The binder covers a stretch of loops on a PglD N-terminal domain-containing protein from Myroides. Asparagines and threonines make much of this surface polar, while a tyrosine, a tryptophan and a valine form a greasier patch toward one end. The structures and binding effects described here all come from computation, and none has been measured.

The target sequence: MKKYLIYGKGGHGKVVEDTIYQLDNDNSVEYFDDTSNPYSESYEKEVELIIGIGNNEVRKRIVGEVKHRFATVIHPTAYVAPSAEIGEGTVVLANAVVQAEAKIGKHCIINANVTVDHDAIVEDYVCTYPASYIAGFACITEGQTLKPGQVVWKSEVF

The starting design, a three-helix minibinder: SYEEDVPENIGEMTPEQREEYLGVIRQQRANVAANLAAGRGSRAEHEADDAMLADIEAELESQ

Predicted structure:
Amino acid sequence: MKKYLIYGKGGHGKVVEDTIYQLDNDNSVEYFDDTSNPYSESYEKEVELIIGIGNNEVRKRIVGEVKHRFATVIHPTAYVAPSAEIGEGTVVLANAVVQAEAKIGKHCIINANVTVDHDAIVEDYVCTYPASYIAGFACITEGQTLKPGQVVWKSEVF
Amino acid sequence: SYEEDVPENIGEMTPEQREEYLGVIRQQRANVAANLAAGRGSRAEHEADDAMLADIEAELESQ
């Protein structure tokens, strides 16, 4: 049983909450929301926080304002190879696959059924929409968004 | 590529690219089915994911 703080109560925030409950049914979640429950750095300051906002620029701005430590959340159905690296604040969602030697940066969204193939590099603040495919040795540069079903081919830089 | 900033669509892939991506999609559908059978994750989540992947597979096969 673990408590999480989620910054942002929109659609992505709900997906993160569902993922947290999939990890353990006894987990608990509380939200910050700019309108109804604004961020407070002194509230539950030992509890890890995850950003529940899909927009990359907004997520990056909020990361700069947050004083809480960031959680990294990996859905229990996702596969992450032992040699892969996952940066702080990143979420890896249902059935995503992160293969050997792949390197995922900070505060990324690796969405449902996304495959990040071997040796691929995903830089900070990238959002991938469901079913996108990042082939081996490809590089996704900071702040990019991959659209649903978008493919970045072997060794390409996007 | 797609018009207006969308990524390259499936119709613009080479036959080799379509085969590679089709293999990825089929593996993802198998993973979804395996997780459902094992009781990992939620049924609603798996059904939604499989439906989306099936649409992509059908589009790839139609090329």
């Amino acid at each position: 049983m673990k408590k999480y703080l989620i910054y942002g109560k929109g659609g992505h925030g709900k997906v993160v909450e569902d993922t947290i409950y999939q990890l353990d049914n006894d987990n608990s979640v509380e939200y910050f929301d700019d309108t109804s429950n604004p961020y407070s750095e002194s509230y539950e300051k030992e509890v890890e926080l995850i950003i529940g906002i899909g927009n990359n620029e907004v997520r990056k701005r909020i990361v700069g304002e947050v004083k809480h430590r960031f959680a990294t959340v990996i859905h229990p159905t996702a596969y992450v190879a032992p040699s892969a690296e996952i940066g702080e604040g990143t979420v890896v969602l249902a059935n995503a696959v992160v293969q050997a030697e792949a390197k995922i940066g900070k505060h990324c969204i690796i969405n449902a059924n996304v495959t990040v193939d071997h040796d691929a590099i995903v830089e900070d603040y990238v959002c991938t929409y469901p079913a996108s495919y990042i082939a081996g040795f490809a590089c996704i540069t900071e702040g990019q968004t991959l659209k649903p079903g978008q493919v970045v081919w072997k060794s390409e830089v996007f | 590529s797609y018009e207006e900033d969308v990524p390259e669509n499936i119709g613009e892939m080479t036959p080799e690219q379509r085969e590679e991506y089709l293999g990825v999609i089929r593996q993802q559908r198998a993973n979804v089915a395996a997780n459902l059978a094992a009781g990992r994750g939620s049924r609603a989540e798996h059904e939604a994911d499989d439906a989306m992947l099936a649409d992509i597979e059908a589009e790839l096969e139609s090329q």

Mutations are always in the 63-residue binder, and residues numbered above 63 belong to the target, as does Q22. Each variant is made from the baseline, the best design so far, and compared with it.

We begin with Q28R and D49E. Q28, in helix 2, hydrogen bonds to the target's T115 and the backbone of N95 and N113, while D49, in helix 3, bonds to N113. Predicted binding is far weaker, and no reliable bound arrangement emerges. Two longer, charged side chains may crowd the area around N113.

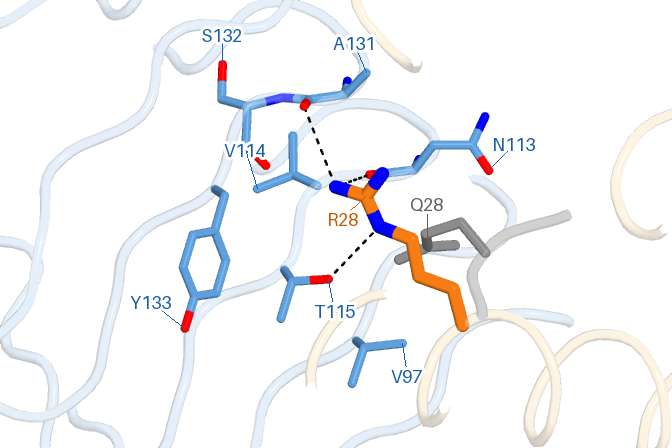
Q28R near the target's N113, T115 and A131, with the old side chain in gray, the new one in orange and target residues in blue. Here and below, any dashes link polar atoms that lie close in one sampled model; a bond that most other predictions lack is treated as absent in the text.

E20P and V24A alter two helix 2 residues that rest on the target's Y133; E20 also hydrogen bonds to it and touches W153. This is a much poorer predicted binder, with no trustworthy placement on the target. Proline probably disturbs the helix, and alanine offers the ring less to lean on.

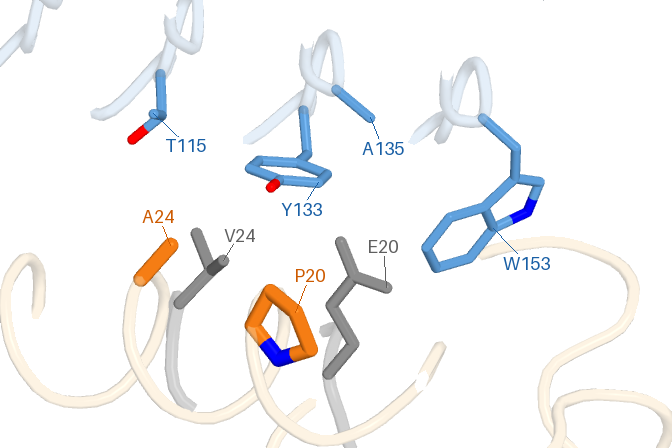
E20P and V24A beside the target's Y133 and W153.

Q17F and E20Y put aromatic rings in place of two polar helix 2 residues that contact W153. The pair is predicted to be severely damaging, and the binder's position becomes uncertain. There may be no room for two more rings here.

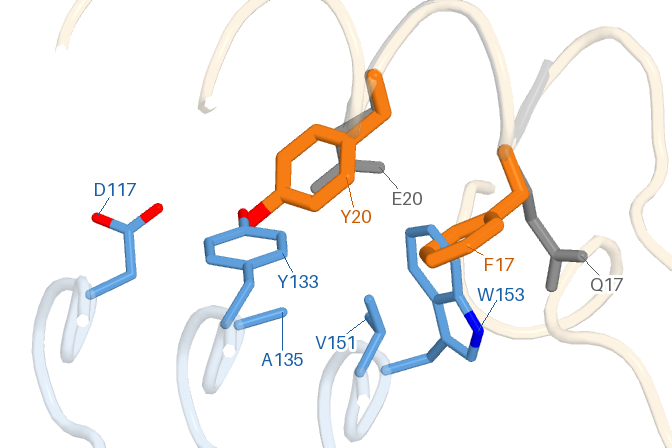
Q17F and E20Y, overlaid on the earlier design's pose, near the target's Y133, V151 and W153.

N9V changes a helix 1 residue with no consistent target contact, and D49S shortens the aspartate bonded to N113. Predicted binding is stronger, so this becomes the baseline. S49 keeps the bond, V9 grazes P148 through Q150, and V6 and M52 gain contacts with P148 and N113, respectively. A small, neutral side chain may fit better beside N113, though either mutation could be responsible.

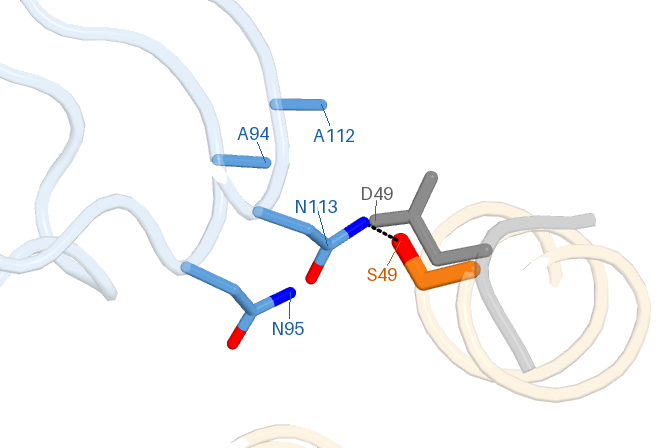
D49S next to the target's N95 and N113.

V24T adds a hydroxyl to the residue against Y133, and Q28M replaces the glutamine bonded around N113. The result is a poorer predicted binder. T24 still meets Y133, but E20 lets go of it, and M28 lies against N113 and A131 without hydrogen bonds. Threonine may be too polar for the ring, or methionine the wrong shape.

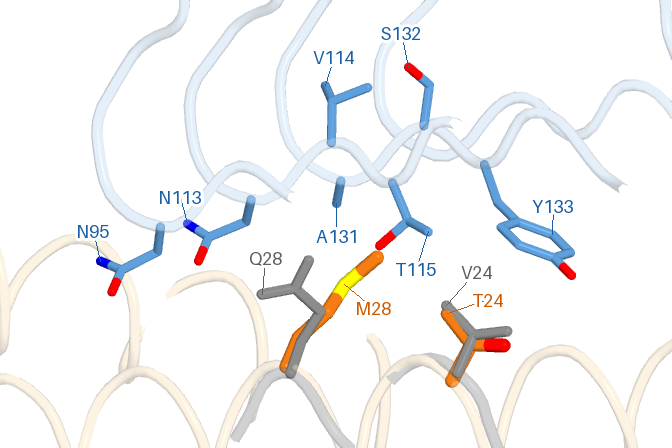
V24T and Q28M with the target's N113, A131 and Y133.

In helix 3, E45T replaces a glutamate bonded to H75, and M52I a methionine resting on N113 and P130. The combination is predicted to be tolerated, and the baseline stays. T45 bonds to the target's Q22, I52 only skims A131, and H46 reaches T77 and N95. New contacts may offset the losses, which again include E20's hold on Y133.

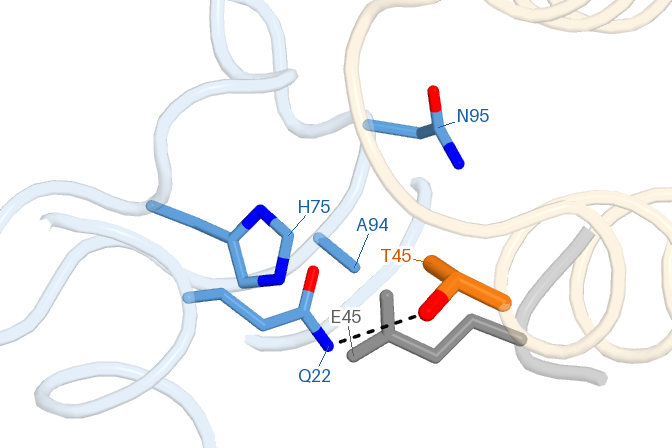
E45T among the target's Q22, H75 and A94.

V6A trims a contact with P148. It comes with Y21V, which removes a helix 2 ring that lies against Y133, G149 and V151 and bonds to the backbone of A131 and G149. Predicted binding is much weaker. A6 has no lasting contact, V21 touches only W153, and M13 loses V151. Valine likely cannot replace either tyrosine's bulk or its hydroxyl.

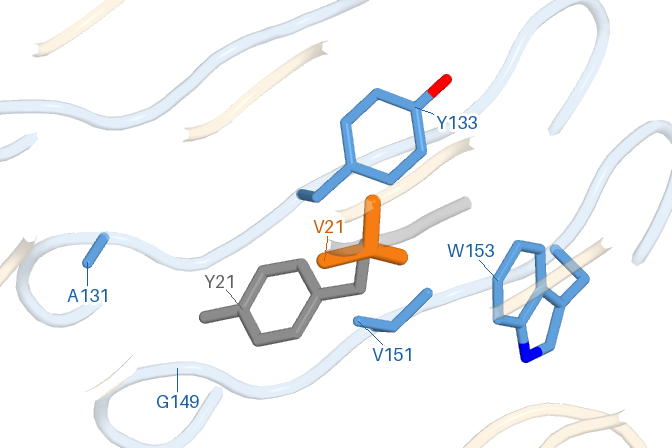
Y21V near the target's A131, Y133, V151 and W153.

D5E lengthens a helix 1 residue touching P148, while Q28L swaps the hydrogen-bonding glutamine for a hydrocarbon. Together they are predicted to be advantageous, and both enter the baseline. E5 stays on P148 and L28 sits against N113. Glutamine's bonds are evidently dispensable here, perhaps because leucine fits snugly without burying a polar group.

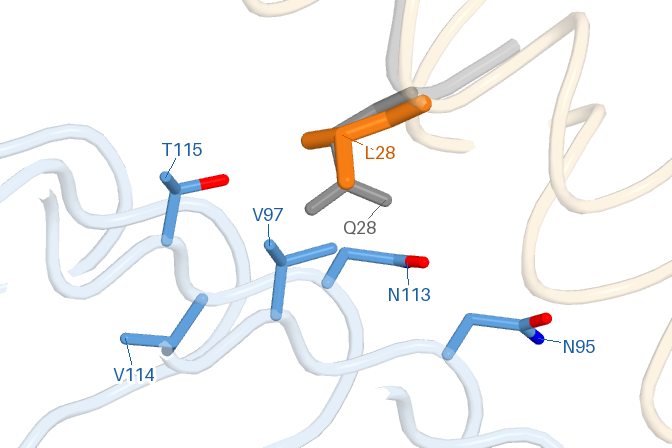
Q28L facing the target's N95, V97, N113 and T115.

Y21V now joins V24I, changing two residues that lean on Y133. This variant is a far poorer predicted binder. I24 keeps that contact, but V21 again meets only W153, while M13 loses V151 and E20 loses W153. The recurring pattern suggests that the tyrosine organizes this patch.

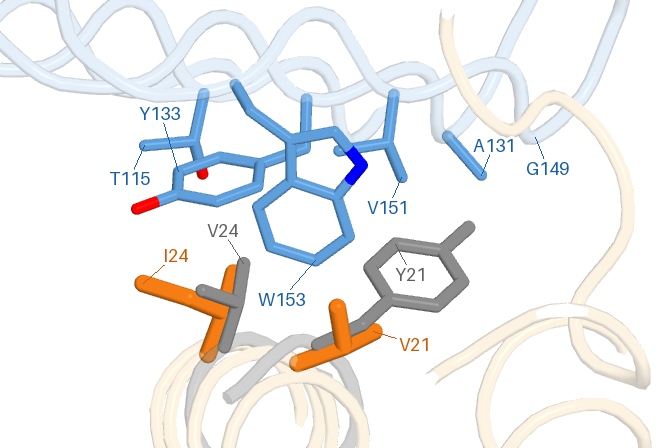
Y21V and V24I around the target's Y133, V151 and W153.

N35Y enlarges a helix 2 asparagine that bonds to N95 and the T77 backbone, and M52H replaces the methionine on P130. Predicted binding is weaker. H52 retains P130 and Y35 retains T77, but the bond from position 35 to N95 disappears. A compact amide may be better at bridging the two loops.

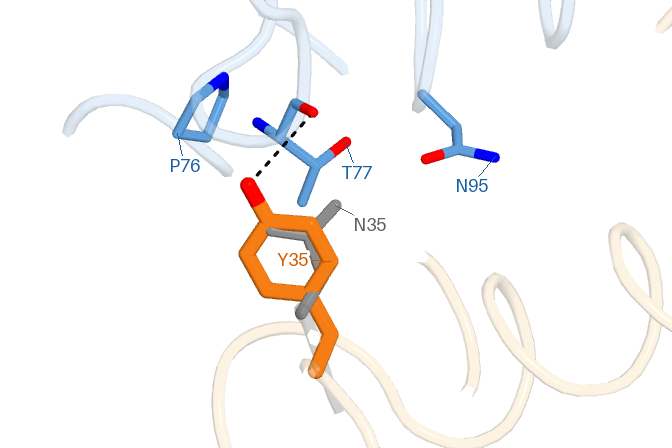
N35Y beside the target's P76, T77 and N95.

E20H changes the glutamate on Y133 and W153, and M52I the methionine on P130. The pair is predicted to be highly damaging. H20 keeps the same contacts, hydrogen bond included, while I52 just brushes A131. Since M52I was tolerated in an earlier combination, suspicion falls on the histidine, although its contacts do not explain the drop.

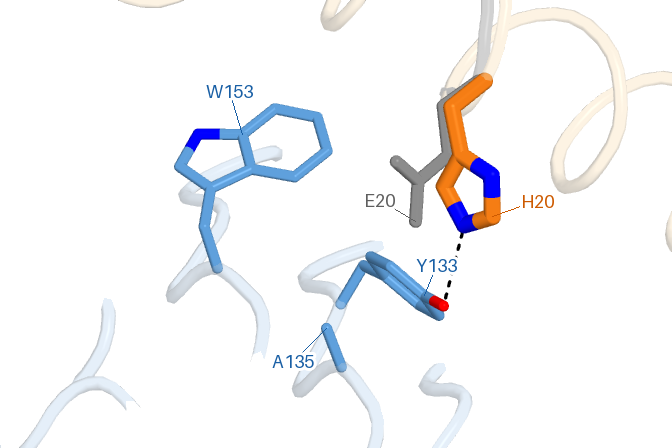
E20H with the target's Y133, A135 and W153.

E5V replaces the glutamate on P148, and M13D puts a charge in the binder loop that covers V151 and W153. This makes a poorer predicted binder. V5 hardly reaches the target, and D13 bonds to W153 but gives up V151. E20 also ends up near the like-charged D117. Lost nonpolar contact and charge repulsion may both contribute.

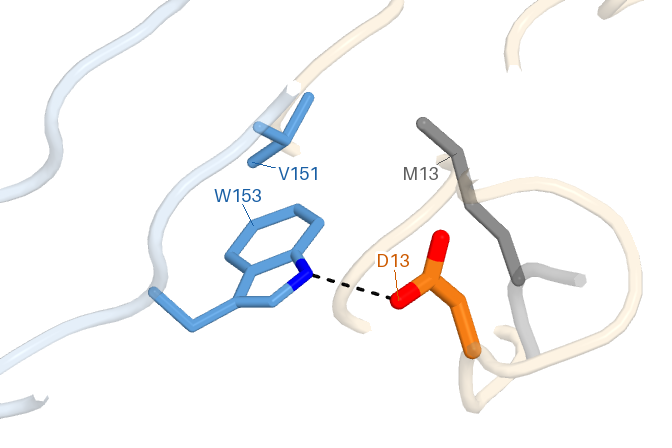
M13D by the target's V151 and W153.

L28F and L53A enlarge one leucine and shrink another, both of which touch N113. Predicted binding is far weaker. F28 contacts N95 as well as N113, while A53 falls out of contact. The ring may be too bulky, or the alanine may leave a gap between the helices.

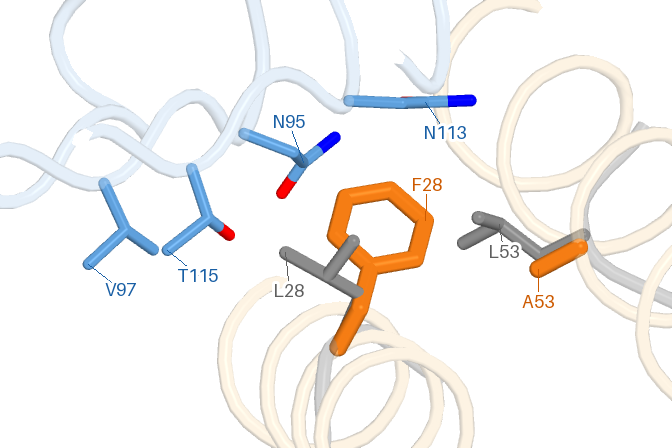
L28F and L53A near the target's N95, V97 and N113.

Q17V replaces the glutamine against W153, and N35S shortens the bridge between T77 and N95. These mutations are predicted to be damaging. V17 touches V151 and W153, but M13 loses W153 and E20 sits close to D117. S35 scarcely reaches either partner, so serine is probably too short.

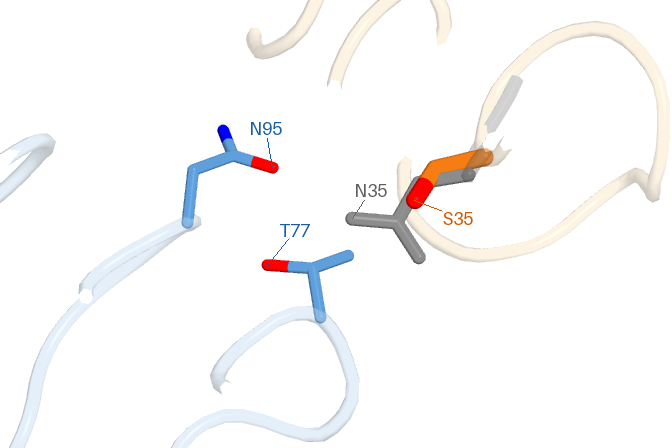
N35S opposite the target's T77 and N95.

G41T, in the loop before helix 3, and H46L, within that helix, alter residues that only graze the target around T77. Predicted binding is essentially unchanged, and neither is kept. T41 bonds to the target's Q22 and touches H75 and T77, and L46 also meets T77. Losses elsewhere, including V32's contact with N95, may cancel these gains.

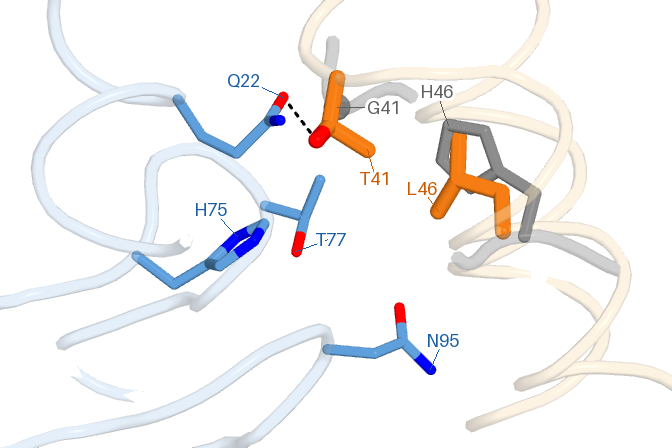
G41T and H46L with the target's Q22, H75, T77 and N95.

G41N gives that same glycine an amide, and L53N makes the leucine on N113 polar. The variant is a much poorer predicted binder. N41 touches T77 and N53 bonds to N113. Position 41 accepted a side chain before, so the likelier cost is the loss of leucine's nonpolar bulk.

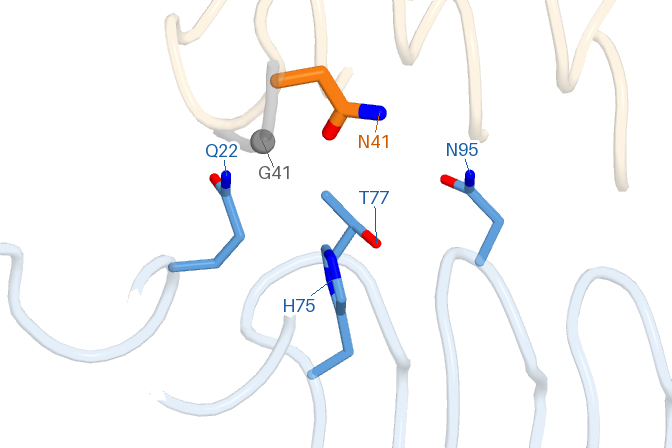
G41N near the target's Q22, H75 and T77.

Y2F removes the hydroxyl from a helix 1 ring on P148, and H46N replaces the histidine that skims T77. Predicted binding is stronger, and both are kept. F2 stays on P148, N46 bonds to N95, and E45 adds a bond to the target's Q22 and contact with A94. The better-connected helix 3 is a plausible reason, though the two mutations are not tested separately.

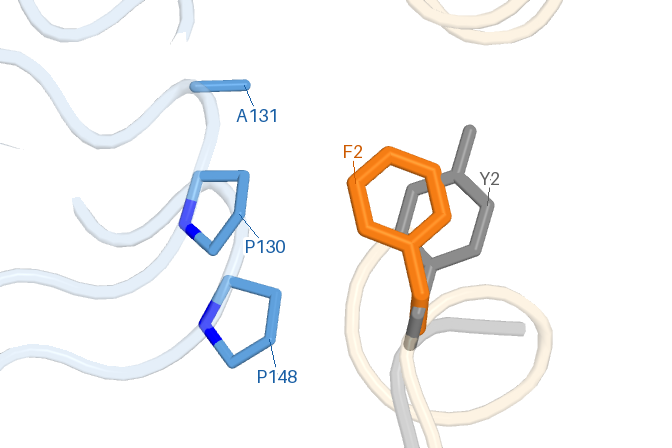
Y2F beside the target's P130, A131 and P148.

This is the best design overall, carrying Y2F, D5E, N9V, Q28L, H46N and D49S. It is a far better predicted binder than the starting design, and its interface is modelled with confidence.

The final sequence: SFEEEVPEVIGEMTPEQREEYLGVIRQLRANVAANLAAGRGSRAENEASDAMLADIEAELESQ

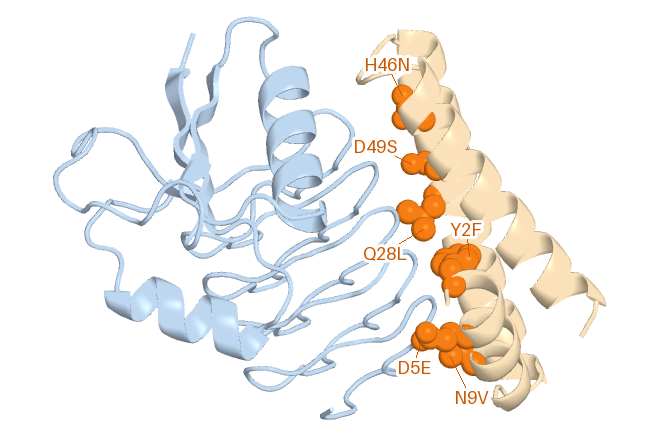
The final complex, with the target in pale blue, the binder in pale orange and the side chains that differ from the start as orange spheres.

Because every variant changes two residues, the lessons about single positions are inferences. On the target's Y133, V151 and W153 patch, the predictions favor keeping the binder's Y21, with its ring and backbone-binding hydroxyl, alongside nonpolar M13 and V24 and polar Q17 and E20. Against N113 they favor leucines at 28 and 53. Around N95 they favor compact, neutral hydrogen bonders: N35, N46 and S49. F2, E5 and V6 cover P148, while positions 41, 45 and 52 allow some variation.

The changes to avoid, according to the predictions, are proline or rings at 20, valine at 21, a negative charge at 13, long or bulky side chains at 28, and small or polar ones at 53. An added hydrogen bond seems to be a poor trade when it costs a well-fitted nonpolar side chain.